The target is Trafficking protein particle complex subunit 2-like protein.

Target sequence: MAVCIAVIAKENYPLYIRSTPTESELKFHYMVHTSLDVVDEKISAMGKALVDQRELYLGLLYPTEDYKVYGYVTNSKVKFVMVVDSSNTALRDNEIRSMFRKLHNSYTDVMCNPFYNPGDRIQSRAFDTMVTSMMIQVC

Starting minibinder sequence: SESEKEKFVKEILRRMKRRNKNEKDKALVYFYARSTIDMFFGEEGLRLAKKVISKKVLEKILNSNNEKAKEMARKVLAQ

Predicted complex (target, then binder):
């Protein structure tokens, strides 16, 4: 499914990042980090239109030959970034939207924990399990 | 490779400074960059941060009013 999933604070540092355990892990982290410029650009371009449209899904941020990077932003300006293998034609736009909604719901559950301080790293086992289900595919 | 890791850490710093150019507390910007380095590189992050963030910058952070950034600077200097 996804090869990298990240949750990024409004200040653009990561609260959570998970990559498939391959030699490409650092490459995925680089792609996530550079994608934040595209996220900020889309948020700026949408401005009042984002509020009026109530659209949290940013869609495809950019493709490469091997990967596609998708984005999503919450009302609190926390960003979700997902890297997907380009060869995975089974993941269509609607499925990507559904995966982000599940991430948003799981993030909301983390925020409901009174011991979690917003801005801290996410250390929830339940959140980890949800991310694992999105990264494990086939078979 | 070690060279590619150092290049990426320098890029993290450059982009975090650019993305936060209006932030008046410069120690906070370095804290955000360090948190990013930590998350991306795990246990290597501290070593890589020491190679890339100058001692002069770390000492300026120690003289700041930001306690989280000061703690970060102490850990990097102790490496």

All structures and changes in binding described here were predicted by computation, and none was measured in an experiment.

## Step 1: Tyr32Arg and Thr36Ile

With Tyr32Arg and Thr36Ile in its second helix, the binder was predicted to bind far worse, and it could not be placed reliably on the target. Tyr32 had rested against Glu11 and Tyr13 in a target loop, and Thr36 against Pro14. Either losing the ring or enlarging the threonine could have spoiled that fit.

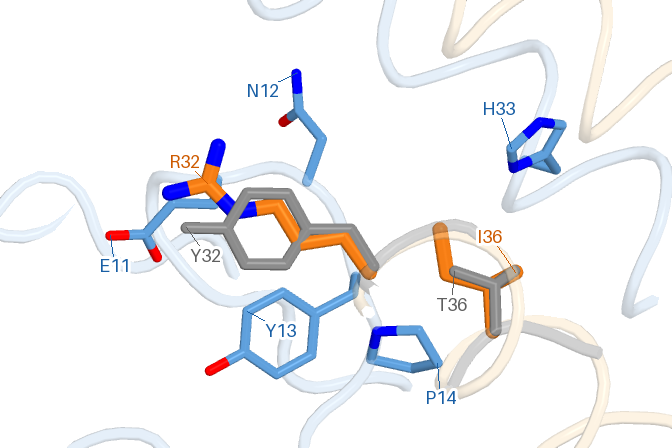
Tyr32Arg and Thr36Ile, overlaid on the earlier pose near the target's Glu11, Tyr13 and Pro14, with old side chains gray, new ones orange and target residues blue. Here and below, any dashes link polar atoms that lie close in one sampled model; a bond that most other predictions lack is treated as absent in the text.

## Step 2: Arg19Tyr and Phe40Glu

Arg19Tyr with Phe40Glu was predicted to bind worse, again without a dependable pose. Arg19, in the first helix, had formed a salt bridge with the target's Asp37. Phe40, in the second, had nestled among the target's Pro14, Ile17, His29 and His33, where a charged carboxylate would probably be costly to bury.

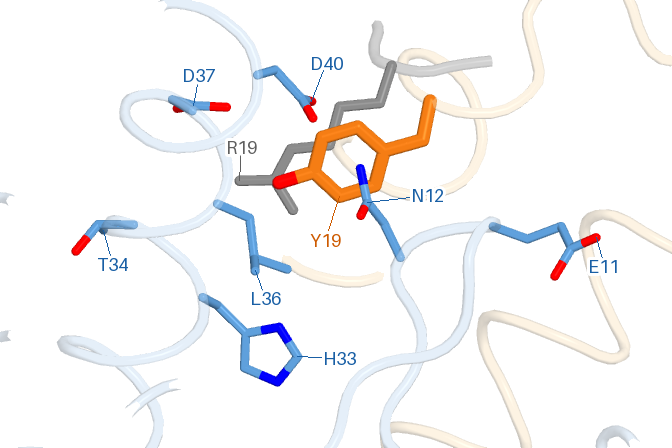
Arg19Tyr near the target's Asn12, His33 and Asp37.

## Step 3: Leu28Ala and Ser35Ala

Predicted binding improved with Leu28Ala and Ser35Ala, and this design became the incumbent. Binder position 28 made no lasting contact before or after, while Ala35 lay against the target's Tyr13 as serine had. Alanine favors helices and may suit an aromatic neighbor better, but neither replacement was tested alone.

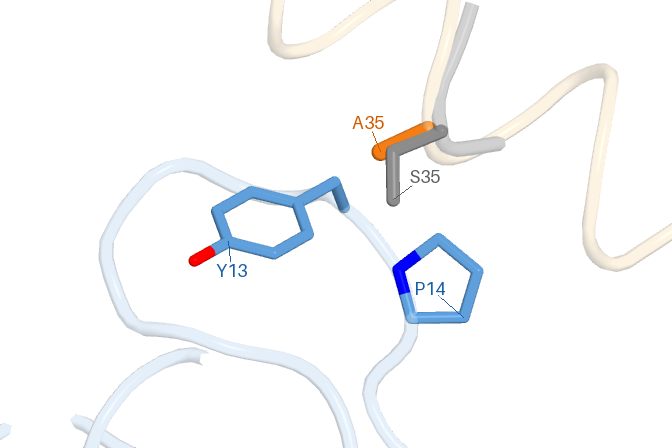
Ser35Ala beside the target's Tyr13 and Pro14.

## Step 4: Arg34Phe and Ile61Val

The pair Arg34Phe and Ile61Val was predicted to bind far better, and both were kept. Neither position, in the second and fourth helices respectively, engaged the target before or after. Elsewhere, the binder's Glu4 and Phe8 gained contact with the target's Leu26, and Phe31 with its Tyr13. The helices may have settled differently, but the contacts do not establish a cause.

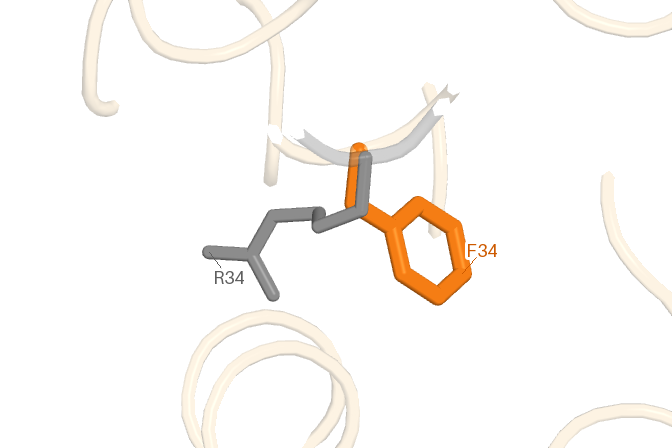
Arg34Phe, with no target residue close enough to draw.

## Step 5: Ala35Leu

Ala35Leu left predicted binding about the same, so alanine stayed. Leucine also touched the target's Tyr13, while the binder's Phe31 lost its contact with that ring. The extra bulk apparently fitted but brought no net benefit.

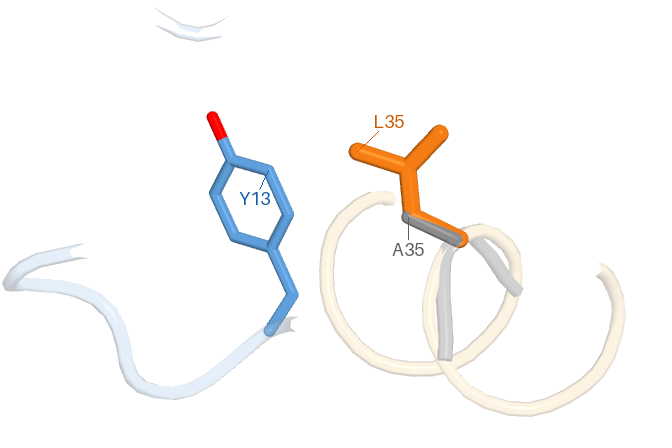
Ala35Leu next to the target's Tyr13.

## Step 6: Glu4Gln and Ile12Ser

Glu4Gln and Ile12Ser, both in the first helix, gave a design predicted to bind far worse. Gln4 no longer reached the target's Leu26, and Ser12 hydrogen-bonded to the target's His33 where isoleucine had offered a nonpolar surface. The binder's Phe8 also lost Leu26 and His29. The new hydrogen bond seemed poor compensation for the looser packing.

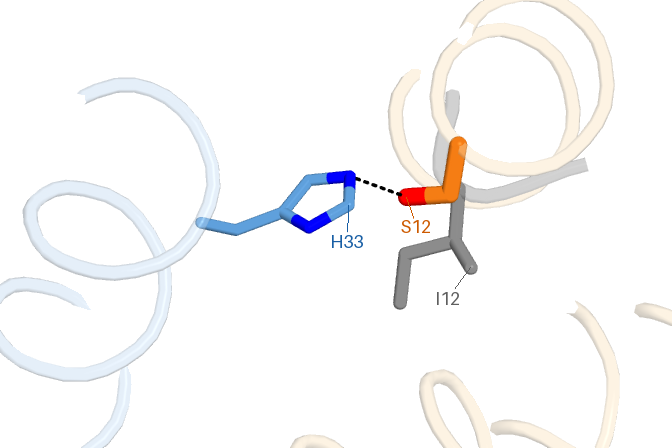
Ile12Ser beside the target's His33.

## Step 7: Phe8Leu

On its own, Phe8Leu was predicted to bind worse. The phenylalanine had spanned Leu26, His29, Tyr30 and His33 along a target helix, whereas leucine reached only Leu26 and Tyr30. Hydrophobicity alone appeared insufficient, and the broad ring was probably needed to cover the histidines too.

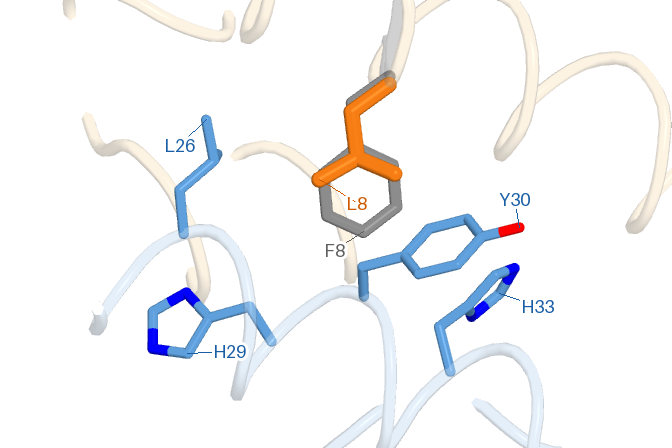
Phe8Leu against the target's Leu26, His29, Tyr30 and His33.

## Step 8: Glu4Phe and Phe31Ile

Little changed in predicted binding with Glu4Phe and Phe31Ile, and the incumbent stood. Phe4 kept the contact with the target's Leu26 and added Tyr30, while Ile31 fell away from the target's Tyr13. A gain may have offset a loss, or neither may have mattered much.

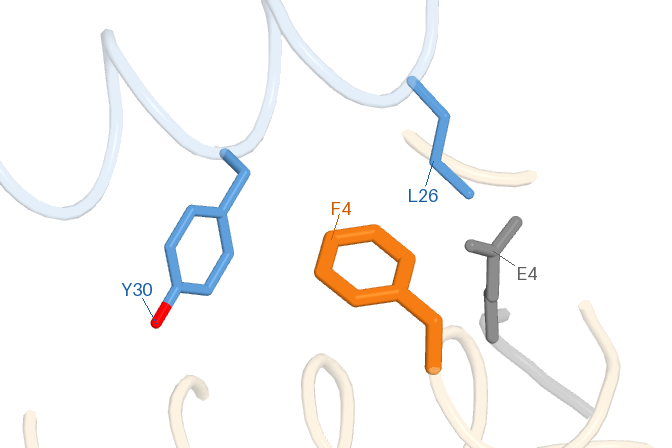
Glu4Phe near the target's Leu26 and Tyr30.

## Step 9: Met16Asp and Arg19Tyr

Met16Asp with Arg19Tyr was predicted to bind about as well as the incumbent and was not adopted. Asp16 lost methionine's contact with the target's Asn12. Tyr19 gave up the salt bridge but lay along the target's Asn12, His33, Leu36 and Asp37, perhaps making up for that and for the binder's Arg15 also leaving Asp37. This tolerance of tyrosine cast suspicion on Phe40Glu in step 2.

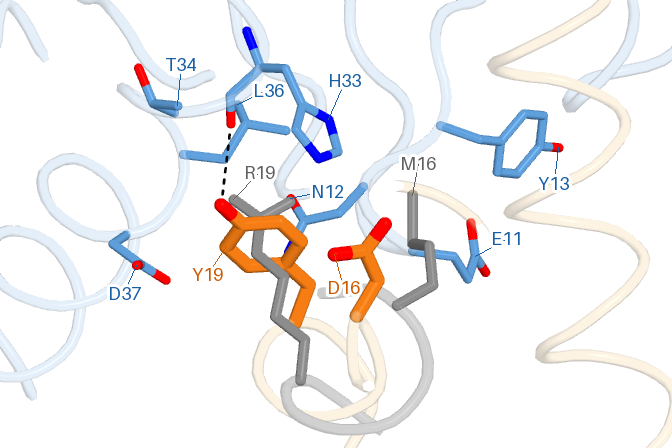
Met16Asp and Arg19Tyr near the target's Asn12, His33, Leu36 and Asp37.

## Step 10: Phe31Ala and Lys68Phe

The prediction for Phe31Ala and Lys68Phe was worse binding. Ala31 did not reach the target's Tyr13. In the fifth helix, Phe68 met that tyrosine instead, but surrendered lysine's salt bridge to the target's Asp120. Since step 8 had tolerated losing the Phe31 contact, the salt bridge was a plausible cause, though not an isolated one.

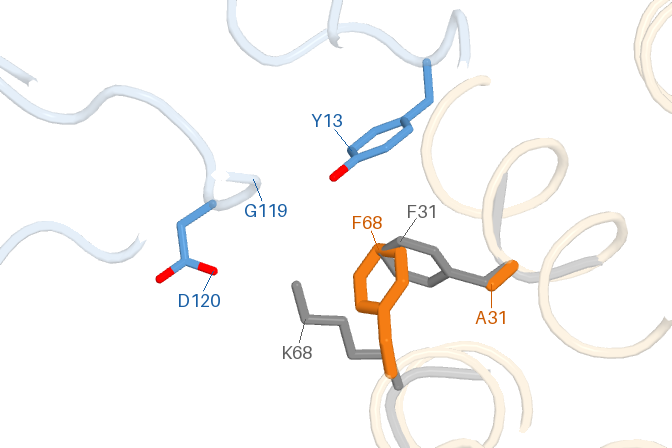
Phe31Ala and Lys68Phe near the target's Tyr13 and Asp120.

## Step 11: Asn20Tyr

Asn20Tyr was predicted to bind better and was carried into the new incumbent. Asparagine, in the first helix, had made no persistent contact. The longer tyrosine lay against the target's Glu11 and hydrogen-bonded to its backbone, probably anchoring the binder to that loop. Meanwhile the binder's Arg19 switched its salt bridge from the target's Asp37 to Asp40, and Arg18 lost its own to Asp37.

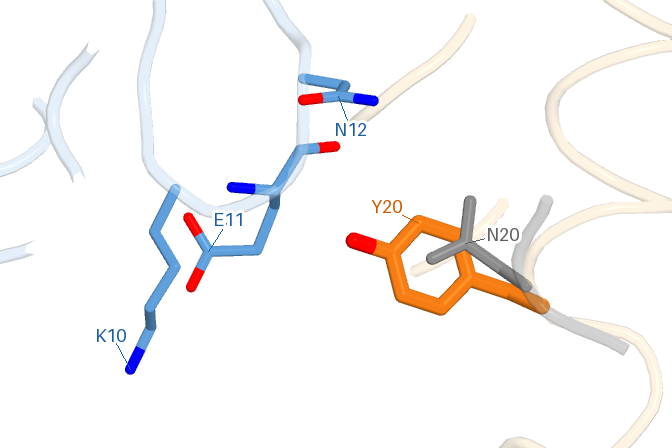
Asn20Tyr beside the target's Lys10, Glu11 and Asn12.

## Step 12: Phe8Ser and Lys68His

Far worse binding was predicted for Phe8Ser with Lys68His. Serine kept none of the ring's contacts with the target helix, and histidine, shorter than lysine and mostly uncharged, lost the salt bridge to the target's Asp120. Both losses echoed earlier steps, but their shares could not be separated.

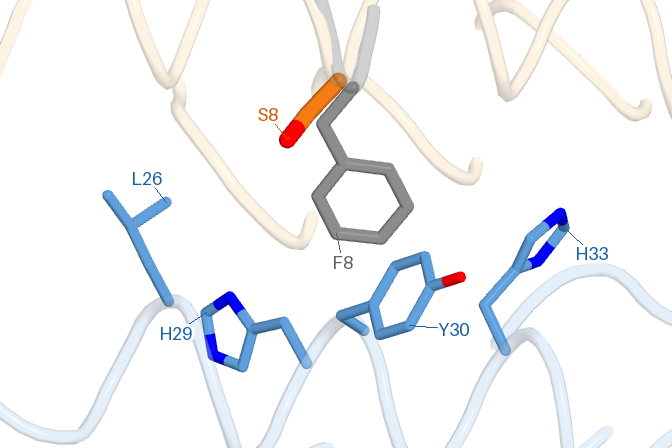
Phe8Ser facing the target's Leu26, His29, Tyr30 and His33.

## Step 13: Thr36Trp

The single replacement Thr36Trp was predicted to bind far worse. Threonine had touched just the target's Pro14, whereas tryptophan also pressed against its Ile8, Asn12, Tyr13, Val32, His33 and Leu36. The binder's Phe8, however, lost the target's His29 and His33. The bulky ring probably acted as a wedge, making contacts of its own at the expense of the surrounding fit.

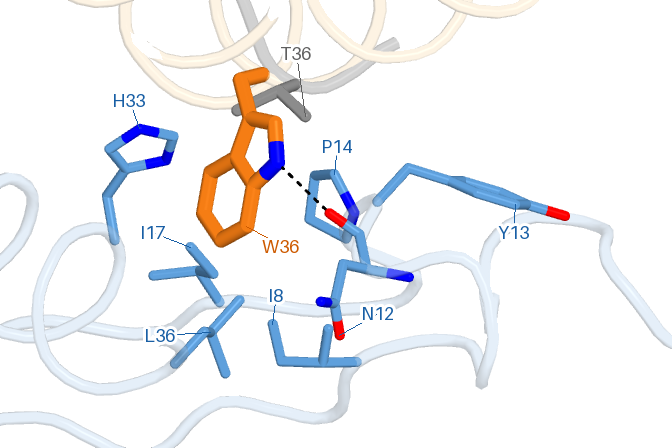
Thr36Trp among the target's Ile8, Asn12, Tyr13, Pro14, His33 and Leu36.

## Step 14: Glu11Ala

Glu11Ala made no appreciable difference to predicted binding and was not retained. The binder's glutamate, in the first helix, had only grazed the target's Tyr30, and alanine made no regular contact. This peripheral side chain evidently contributed little.

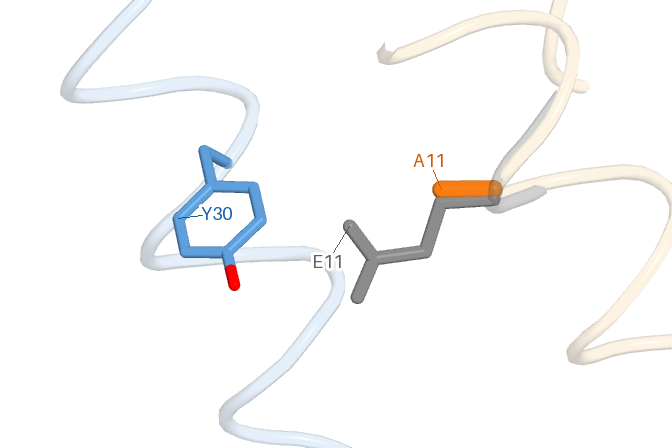
Glu11Ala near the target's Tyr30.

## Step 15: Arg15Ile

With Arg15Ile, the design was predicted to bind far worse. Arginine had reached from the first helix to lie against the target's Thr34 and pair with Asp37, while the shorter, uncharged isoleucine merely brushed His33. Lost reach and charge were likely causes, although step 9 showed that these contacts could lapse without penalty in another setting.

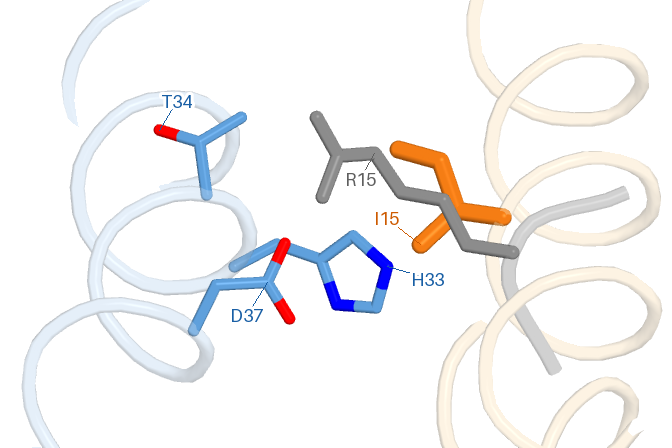
Arg15Ile near the target's His33, Thr34 and Asp37.

## Step 16: Ile12Leu and Phe31Ala

Ile12Leu together with Phe31Ala was predicted to bind far worse. The binder shifted on the target, so that Leu12 met the target's Leu26 instead of His33, and Ala31 scarcely reached Tyr13. The binder's Glu4 and Lys5 also left Leu26. Isoleucine's shape may have helped to align the helices, but the missing Phe31 ring could also have been responsible.

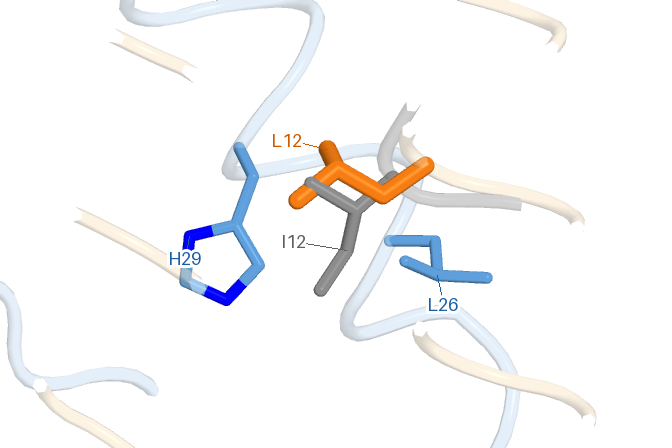
Ile12Leu near the target's Leu26 and His29, with the old binder overlaid on the new pose.

## Step 17: Arg15Glu and Asp38Thr

Arg15Glu and Asp38Thr yielded a design predicted to bind worse. Glu15 put a negative charge near the target's Asp37, and Thr38, in the second helix, exchanged a salt bridge with the target's Arg121 for hydrogen bonds. The binder's Arg18 and Arg19 both paired with Asp37, which may help explain why the setback was smaller than with Arg15Ile.

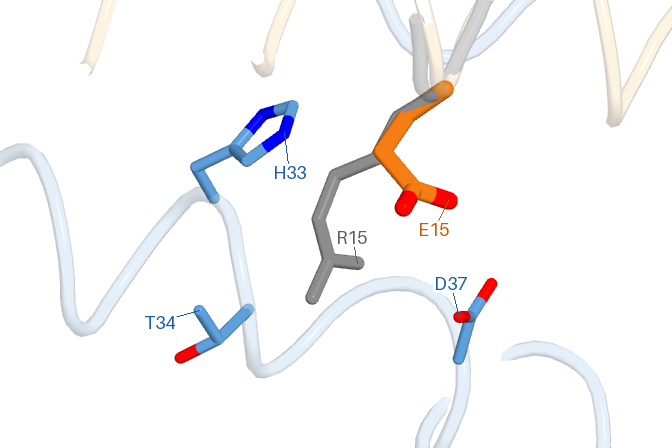
Arg15Glu near the target's His33, Thr34 and Asp37.

## Step 18: Phe40Glu and Arg74Lys

Predicted binding was far worse with Phe40Glu and Arg74Lys, and no trustworthy pose emerged. Arg74, in the fifth helix, had stayed clear of the target, whereas Phe40 had sat against its Ile17, His29 and His33. As in step 2, the glutamate was the likelier cause.

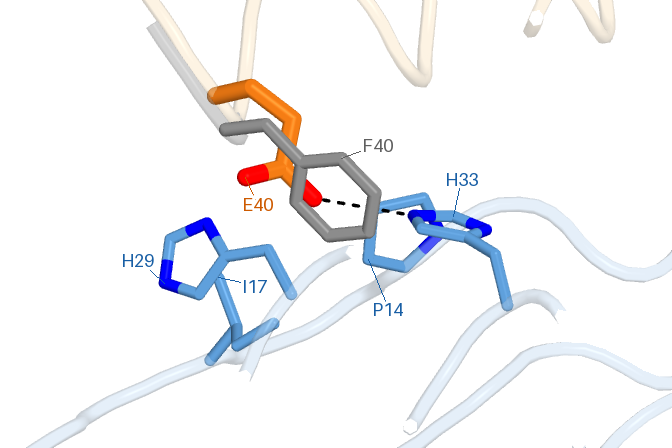
Phe40Glu among the target's Pro14, Ile17, His29 and His33.

## Step 19: Phe40Gln

Phe40Gln alone was predicted to bind far worse. Glutamine still touched the target's His29 but lost Ile17 and His33, and the backbone hydrogen bond to His29 disappeared. Because a neutral polar side chain also fared badly, the site seemed to need the nonpolar bulk of the ring, beyond simply avoiding charge.

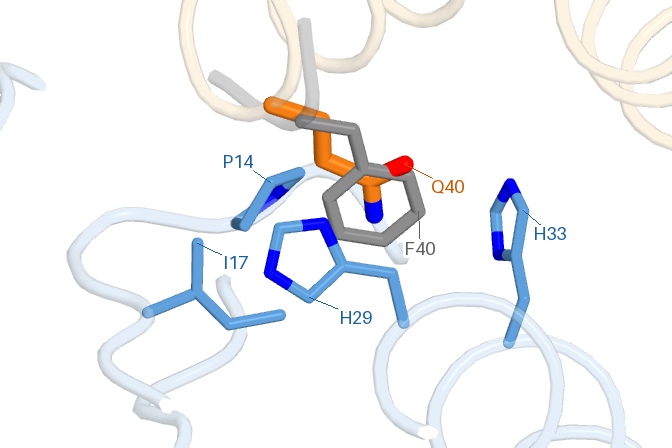
Phe40Gln among the target's Pro14, Ile17, His29 and His33.

## The resulting design

The best design was the incumbent from step 11, carrying Asn20Tyr, Leu28Ala, Arg34Phe, Ser35Ala and Ile61Val. It was predicted to bind far better than the starting design, with a confidently modelled interface.

Final sequence: SESEKEKFVKEILRRMKRRYKNEKDKAAVYFYAFATIDMFFGEEGLRLAKKVISKKVLEKVLNSNNEKAKEMARKVLAQ

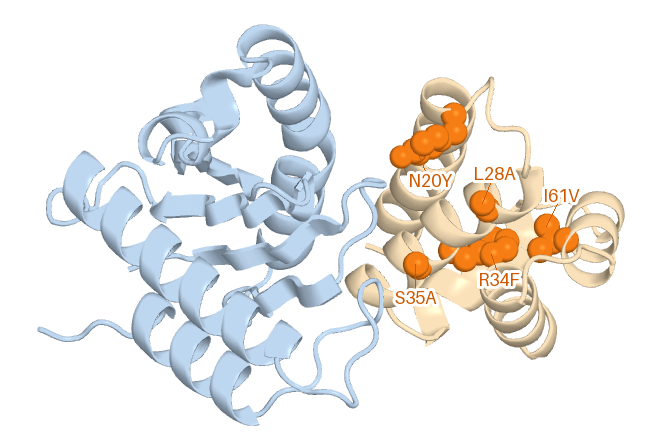
The final complex, with the target pale blue, the binder pale orange and side chains that differ from the start shown as orange spheres.

The predictions favored aromatic rings at binder positions 8 and 40, covering the target helix from Leu26 to His33 and the neighboring strand at Ile17. They also favored arginine at position 15, facing the target's Asp37, and tyrosine at position 20, reaching the target's Glu11. Position 36 appeared to need a small side chain beside the target's Pro14.

Support for the binder's Ile12, Tyr32 and Lys68, against the target's His33, Tyr13 and Asp120 respectively, came only from paired replacements. The same held for keeping Phe31 and Asp38, and for the gains at positions 28, 34, 35 and 61. The binder's Met39 touched the target's Pro14 through Ile17 and Arg121, but was never varied. Binder positions 11 and 35 tolerated a change in size.

The predictions argued against shrinking Phe8, making position 40 polar, putting isoleucine or an acid at position 15, and adding tryptophan's bulk at position 36, where new contacts came at the cost of established ones.